A tyrosine on one strand of the target, a protein of the GYD domain superfamily, met both helices of a 73-residue minibinder. The rest of the site was made up of strands, helices and loops that mixed hydrophobic and polar side chains. All structures and binding effects described here were computed rather than measured.

Target sequence: MYKNPLKIFSNIVWFVVLSKLTDEGAKTLKEKPERVKEVNKELESYGVRVVYQFVTFGEYDFVNIVEVDRPENLLRALIEINSRGSVRTTTLYAFPVDEAIKALKSQT

Starting binder sequence: SEAAIQETRAFIEGLQNELRILDRFRRSIKEALKDPPGGARDDAENFLASVEAAMRYFQEMLDGYQRKLAALL

Co-folded model of the target and the binder:
């Protein structure tokens, strides 16, 4: 009888992408707000699935929760997006909290 | 117990797989950093730092599970 593996056994990797608009990016967004949807479509073309996207208020302007089966695809997408000079990103490896709790409890 | 052994082995296998995936990715980022595209260096460097921190965390967890397995056997 095979026990279903934890999520950390899958090839799916999660990231949190924190984005801050540059002055140029903020101007572009004001002029062409639909550009946000075009960026999401571009991420999908690289194989990056945007699970959640939020506009945030404070230090960052957008938060994207993404998943990929090949993390190199996210790197390629971010390099392309950053090269346009409209946004700067900080990308964090993310691990689901419920799985982290389960792993910690199983260790004891 | 046999259930505890089986669960511990499953965690070890999962952690080893995740580390393998992250190590492959870490190497890809380092390769990109040898000749970074304009404007992308800082973002790629913070990405690398996050991946390396995750790998350190998972390695410590893996070591712990391997000790737990040895104690159960």
């Amino acid at each position: 009888m095979y026990k279903n593996p934890l999520k950390i056994f899958s090839n799916i990797v999660w990231f949190v992408v924190l984005s801050k608009l540059t002055d140029e990016g903020a101007k572009t967004l004001k002029e062409k707000p639909e550009r946000v949807k075009e960026v999401n479509k571009e991420l999908e073309s690289y194989g990056v699935r945007v699970v959640y996207q939020f506009v945030t208020f404070g230090e960052y302007d957008f938060v994207n929760i993404v998943e990929v089966d090949r993390p190199e695809n996210l790197l390629r997408a971010l390099i392309e997006i950053n090269s346009r000079g409209s946004v700067r990103t900080t990308t964090l490896y993310a691990f689901p909290v419920d799985e982290a709790i389960k792993a910690l409890k199983s260790q004891t | 117990s046999e259930a505890a052994i089986q669960e511990t082995r499953a965690f070890i296998e999962g952690l080893q797989n995740e580390l393998r995936i992250l190590d492959r990715f870490r190497r890809s980022i380092k390769e990109a950093l040898k000749d970074p595209p304009g404007g992308a260096r800082d973002d790629a460097e913070n990405f690398l730092a996050s991946v390396e921190a995750a790998m350190r965390y998972f390695q410590e967890m893996l070591d712990g599970y391997q000790r737990k397995l040895a104690a159960l056997l």

Each trial made one replacement in the best design so far and was compared with that design. Only replacements predicted to improve binding were carried forward.

For Phe11→Asn, in the binder's first helix, the predicted outcome was a loss of affinity. The phenylalanine had rested against target Leu6, Ala103 and Ser106, whereas asparagine only grazed Ser106. A small polar side chain was probably a poor cover for this largely nonpolar patch.

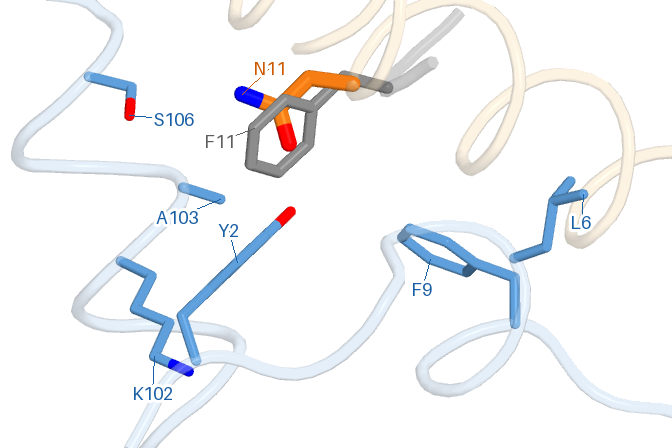
Phe11→Asn is shown with the old side chain in gray, the new one in orange, and target residues including Leu6, Ala103 and Ser106 in blue. Dashes in these pictures mark polar contacts in a single prediction; the description keeps to bonds found in a majority of the models.

The modelled verdict on Asp42→Glu, in the second helix, was that binding held steady. Aspartate had no lasting partner, while the longer glutamate formed a salt bridge with target Arg88. Pairing charges costs them some contact with water, which may have cancelled the benefit.

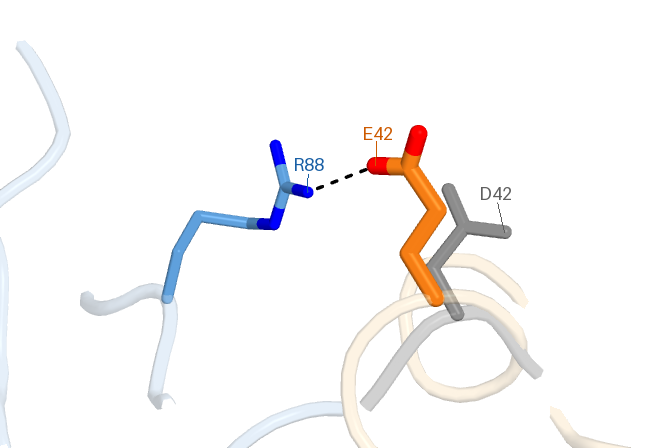
Asp42→Glu is shown beside target Arg88.

With Ala44→Arg, also in the second helix, computed binding decreased. Arginine reached target Leu75, where alanine had made no stable contact, but binder Ile29 lost its hold on that same leucine, and other contacts came and went. A charged group may have been unwelcome beside this hydrophobic surface.

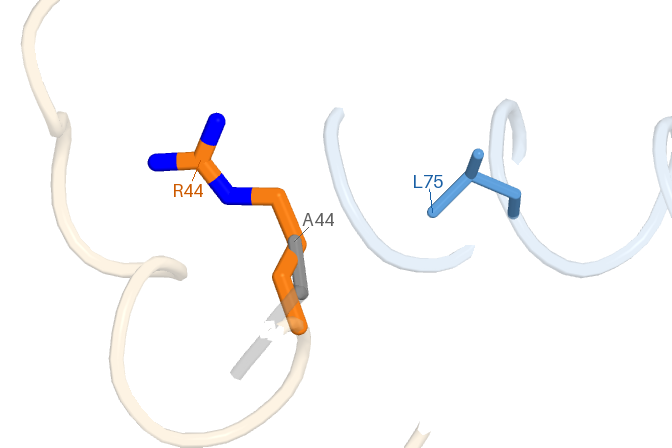
Ala44→Arg is shown beside target Leu75.

After Gly14→Met, in the first helix, the binder was expected to lose affinity relative to the best design so far. Glycine had only brushed target Ile8 and Phe9, and methionine settled against target Phe95. The added contact did not explain the loss.

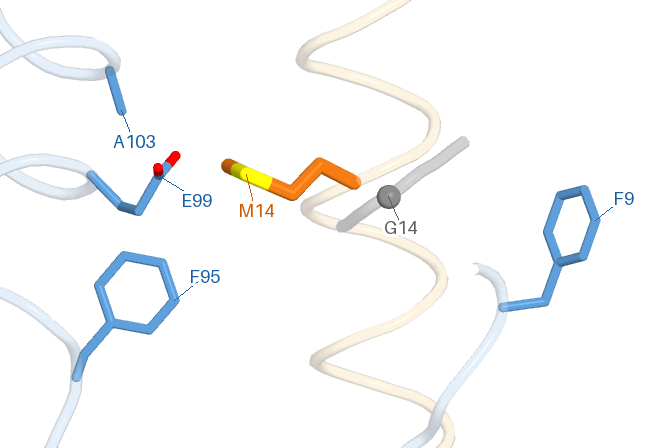
Gly14→Met is shown with target Phe9, Phe95, Glu99 and Ala103.

What Asp43→Tyr did, in the prediction, was reduce binding. From the second helix, aspartate had hydrogen-bonded to target Asn82 and Thr89. Tyrosine gave up those bonds to lie against Leu78, Ile79 and Asn82, and binder Ile21 lost contact with target Asn11. The bulky, rigid ring perhaps fitted too poorly to repay these losses.

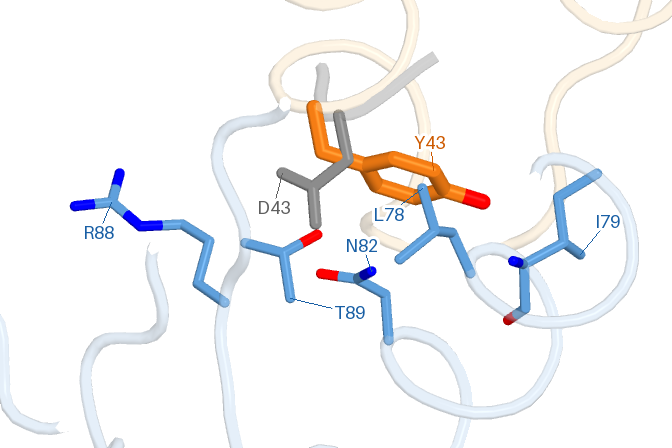
Asp43→Tyr is shown with target Leu78, Ile79, Asn82 and Thr89.

The short version for Gly39→Ser was no expected change in binding. In the loop between the binder's helices, serine gave a previously unengaged position a hydrogen bond to target Asn82. Meanwhile, binder Glu7 and Ile21 lost their contacts with target Ser106 and Asn11, respectively, possibly offsetting the gain.

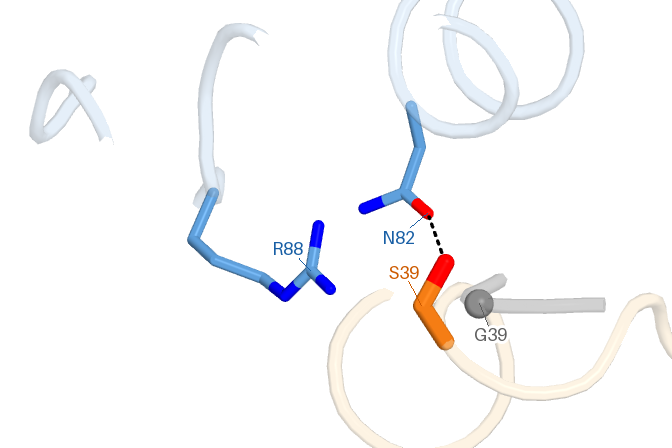
Gly39→Ser is shown with target Asn82 and Arg88.

For Leu15→Phe, in the first helix, the predicted outcome was a gain of affinity. Both side chains lay against target Ile8, but with phenylalanine present, binder Met61 gained packing against target Leu104 and Gln107. The larger ring may have helped indirectly, by adjusting how the second helix sat. The replacement was carried forward.

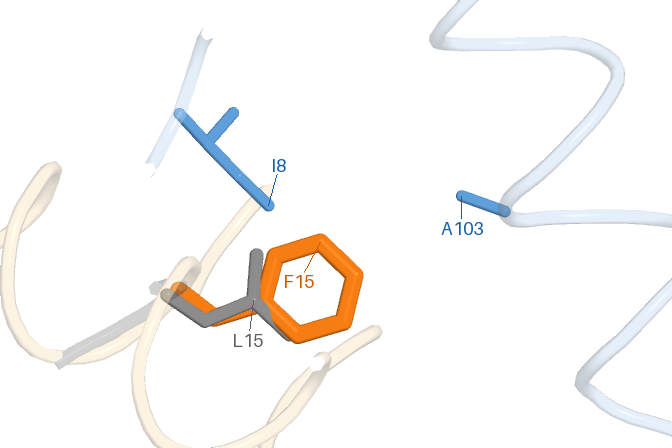
Leu15→Phe is shown with target Ile8 and Ala103.

The modelled verdict on Phe11→Ala was that binding worsened. The ring had touched target Leu6, Lys102, Ala103 and Ser106, and alanine kept none of these contacts. The binder's new Phe15 also came away from target Ile8. Together with the asparagine result, this suggested that position 11 needed a large hydrophobic side chain.

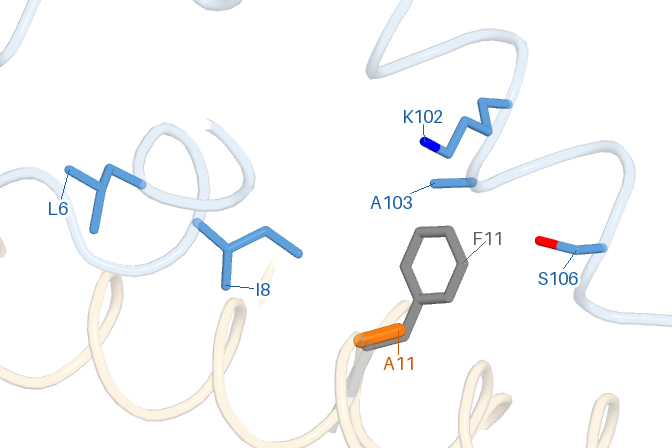
Phe11→Ala is shown with target Leu6, Ile8, Lys102, Ala103 and Ser106.

With Asp43→Met, computed binding increased greatly. Methionine exchanged the hydrogen bonds to target Asn82 and Thr89 for packing against Leu75, Leu78, Ile79 and Asn82. Tyrosine had touched three of these four, so simply reaching the patch was apparently not enough. The slender, flexible methionine, which also reached Leu75, probably followed the surface better. It joined Phe15 in the best design so far.

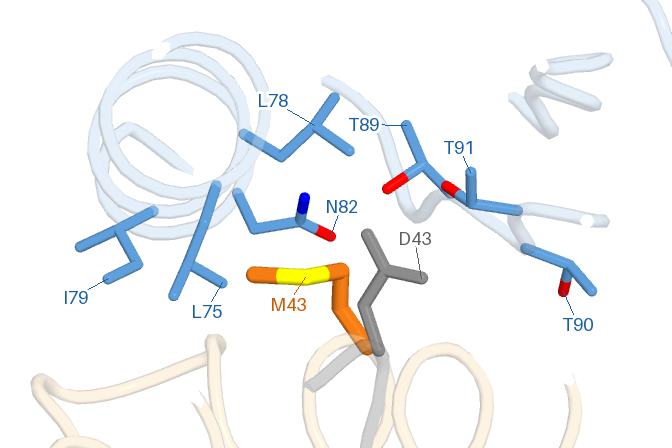
Asp43→Met is shown with target Leu75, Leu78, Ile79, Asn82 and Thr89.

After Glu18→Leu, in the first helix, expected affinity was about level with the best design so far. Glutamate had made a salt bridge with target Lys7 and a hydrogen bond to Tyr93, the strand tyrosine. Leucine instead leaned on target Ile8 and Phe95, while binder Phe15 lost its own contact with Ile8. With a few gains elsewhere, the trade seemed to balance, and Glu18 stayed.

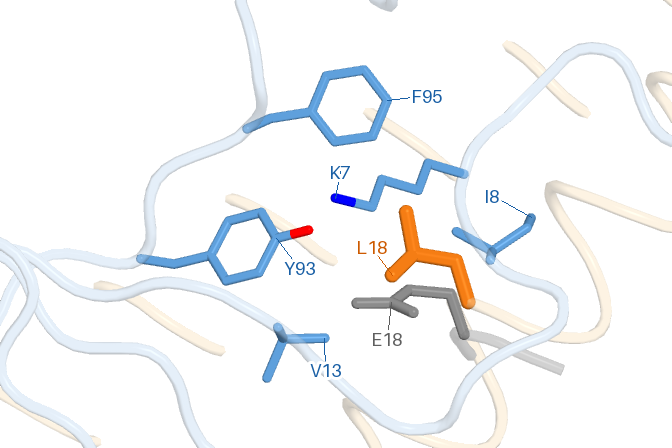
Glu18→Leu is shown with target Lys7, Ile8, Tyr93 and Phe95.

Lys68→His essentially left predicted binding as it was. Near the end of the second helix, histidine still lay against target Gln107, and it hydrogen-bonded to that residue's backbone where lysine had bonded to the backbone of Ser106. One bond apparently served about as well as the other.

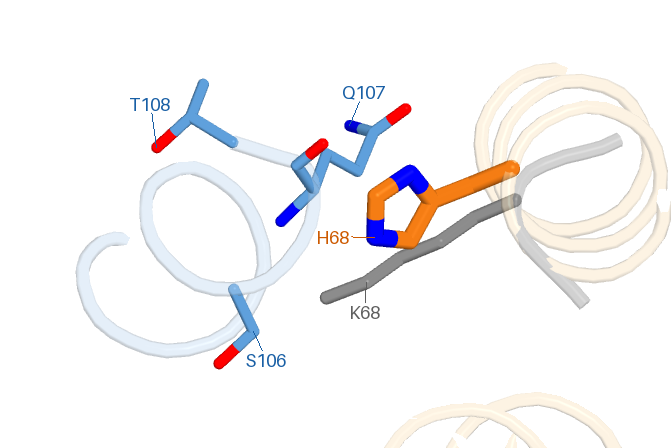
Lys68→His is shown with target Ser106, Gln107 and Thr108.

In short, Glu7→Arg was expected to make little difference to binding. Early in the first helix, glutamate only skimmed target Ser106 in this design, and arginine found no regular partner. With so little contact at stake, reversing the charge probably mattered little.

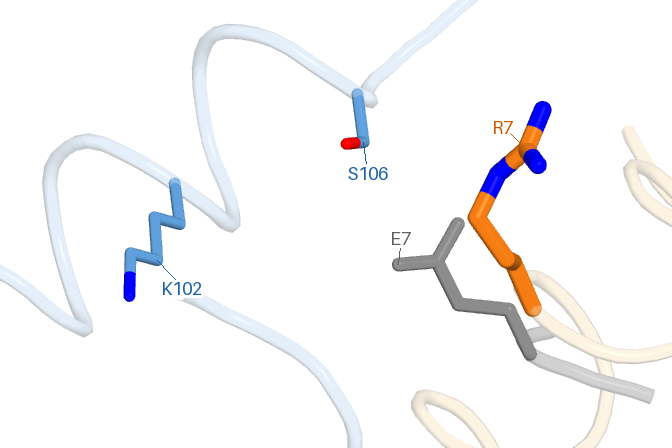
Glu7→Arg is shown with target Lys102 and Ser106.

For Tyr57→Trp, in the second helix, the predicted outcome was higher affinity. Tyrosine had scarcely reached target Phe95 and Ala100, whereas tryptophan pressed against both and against Leu104. Its broader double ring likely spanned a hydrophobic surface that tyrosine had left partly uncovered. Trp57 was kept, along with Phe15 and Met43.

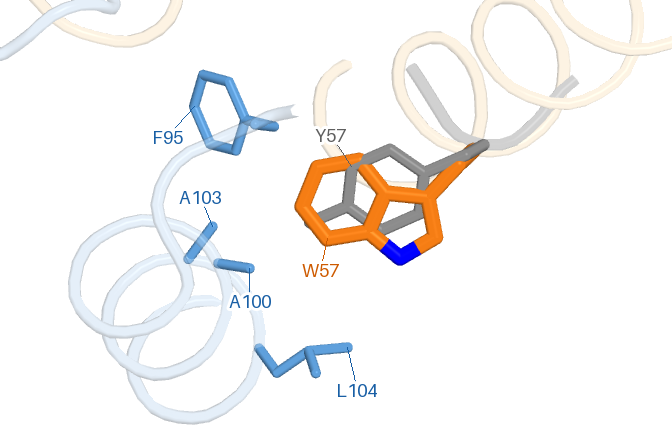
Tyr57→Trp is shown with target Phe95, Ala100, Ala103 and Leu104.

The verdict on Gln16→Glu was that modelled binding stayed about the same. Neither side chain at this first-helix position engaged the target, so the added charge presumably had little to act on.

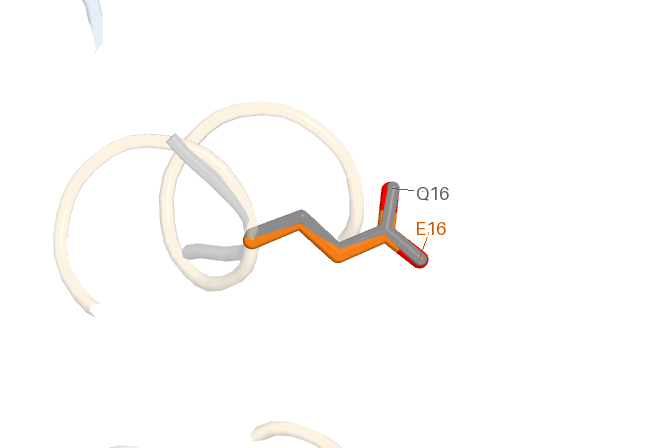
Gln16→Glu is shown with no target residue near enough to be drawn.

With Phe25→Leu, in the first helix, computed binding increased. Phenylalanine had contacted the target's Phe15, Pro71, Glu72 and Leu75. Leucine kept only the first two, while neighbouring binder Arg24 gained packing against Glu72. The smaller side chain may have eased crowding while remaining hydrophobic, and it was carried forward.

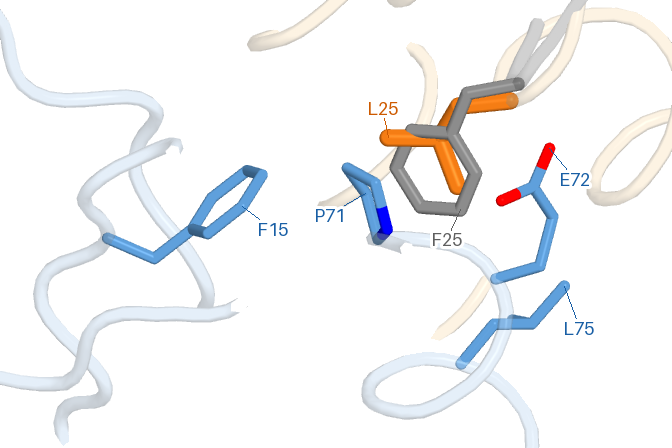
Phe25→Leu is shown with target Phe15, Pro71, Glu72 and Leu75.

After Tyr65→Phe, in the second helix, the binder was predicted to roughly match the best design so far in affinity. Both rings rested on target Ala103, Ser106 and Gln107, and contacts elsewhere shifted in both directions. The hydroxyl group thus appeared dispensable, but removing it brought no clear advantage, so Tyr65 stayed.

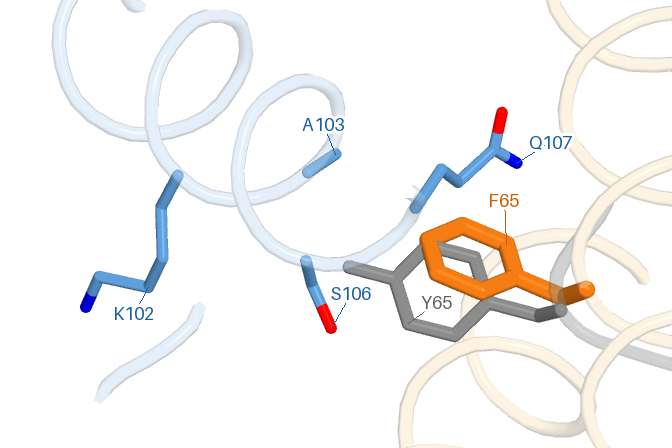
Tyr65→Phe is shown with target Lys102, Ala103, Ser106 and Gln107.

The best design overall carried Leu15→Phe/Phe25→Leu/Asp43→Met/Tyr57→Trp. It was predicted to bind far better than the starting binder, and its interface was modelled with confidence.

Final binder sequence: SEAAIQETRAFIEGFQNELRILDRLRRSIKEALKDPPGGARDMAENFLASVEAAMRWFQEMLDGYQRKLAALL

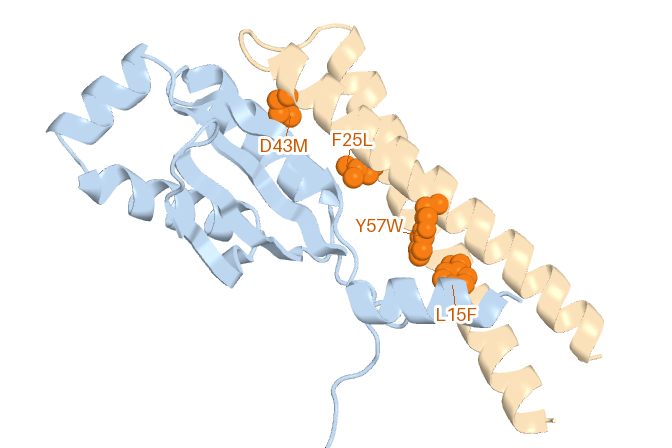
The whole final complex is shown with the target in pale blue, the binder in pale orange, and the side chains that differ from the start as orange spheres.

For this target, the predictions favored hydrophobic side chains sized to each patch. Large aromatic rings suited binder positions 11 and 15, beside the target loop bearing Leu6 and Ile8, and tryptophan suited position 57, over target Phe95, Ala100 and Leu104. Flexible methionine was preferred at 43, against the target helix bearing Leu75, Leu78 and Ile79, and the smaller leucine at 25, beside target Pro71.

Several unchanged binder residues completed the modelled interface. Phe47 lay in the hydrophobic cluster around target Leu74 and Leu78, while Leu22, Ala54 and Phe58 gathered around target Tyr93. Asn46 and Ser50 hydrogen-bonded to the target's strand backbone, and Arg24 paired with target Glu72. None of these was varied, so their importance remained an inference.

The predictions tolerated the replacements tried at binder positions 7, 16, 18, 39, 42, 65 and 68, but gave no clear reward for an extra hydrogen bond at 39 or salt bridge at 42. They argued against a small side chain at 11, methionine in place of Gly14, a tyrosine ring at 43, and arginine at 44 beside the target's hydrophobic Leu75.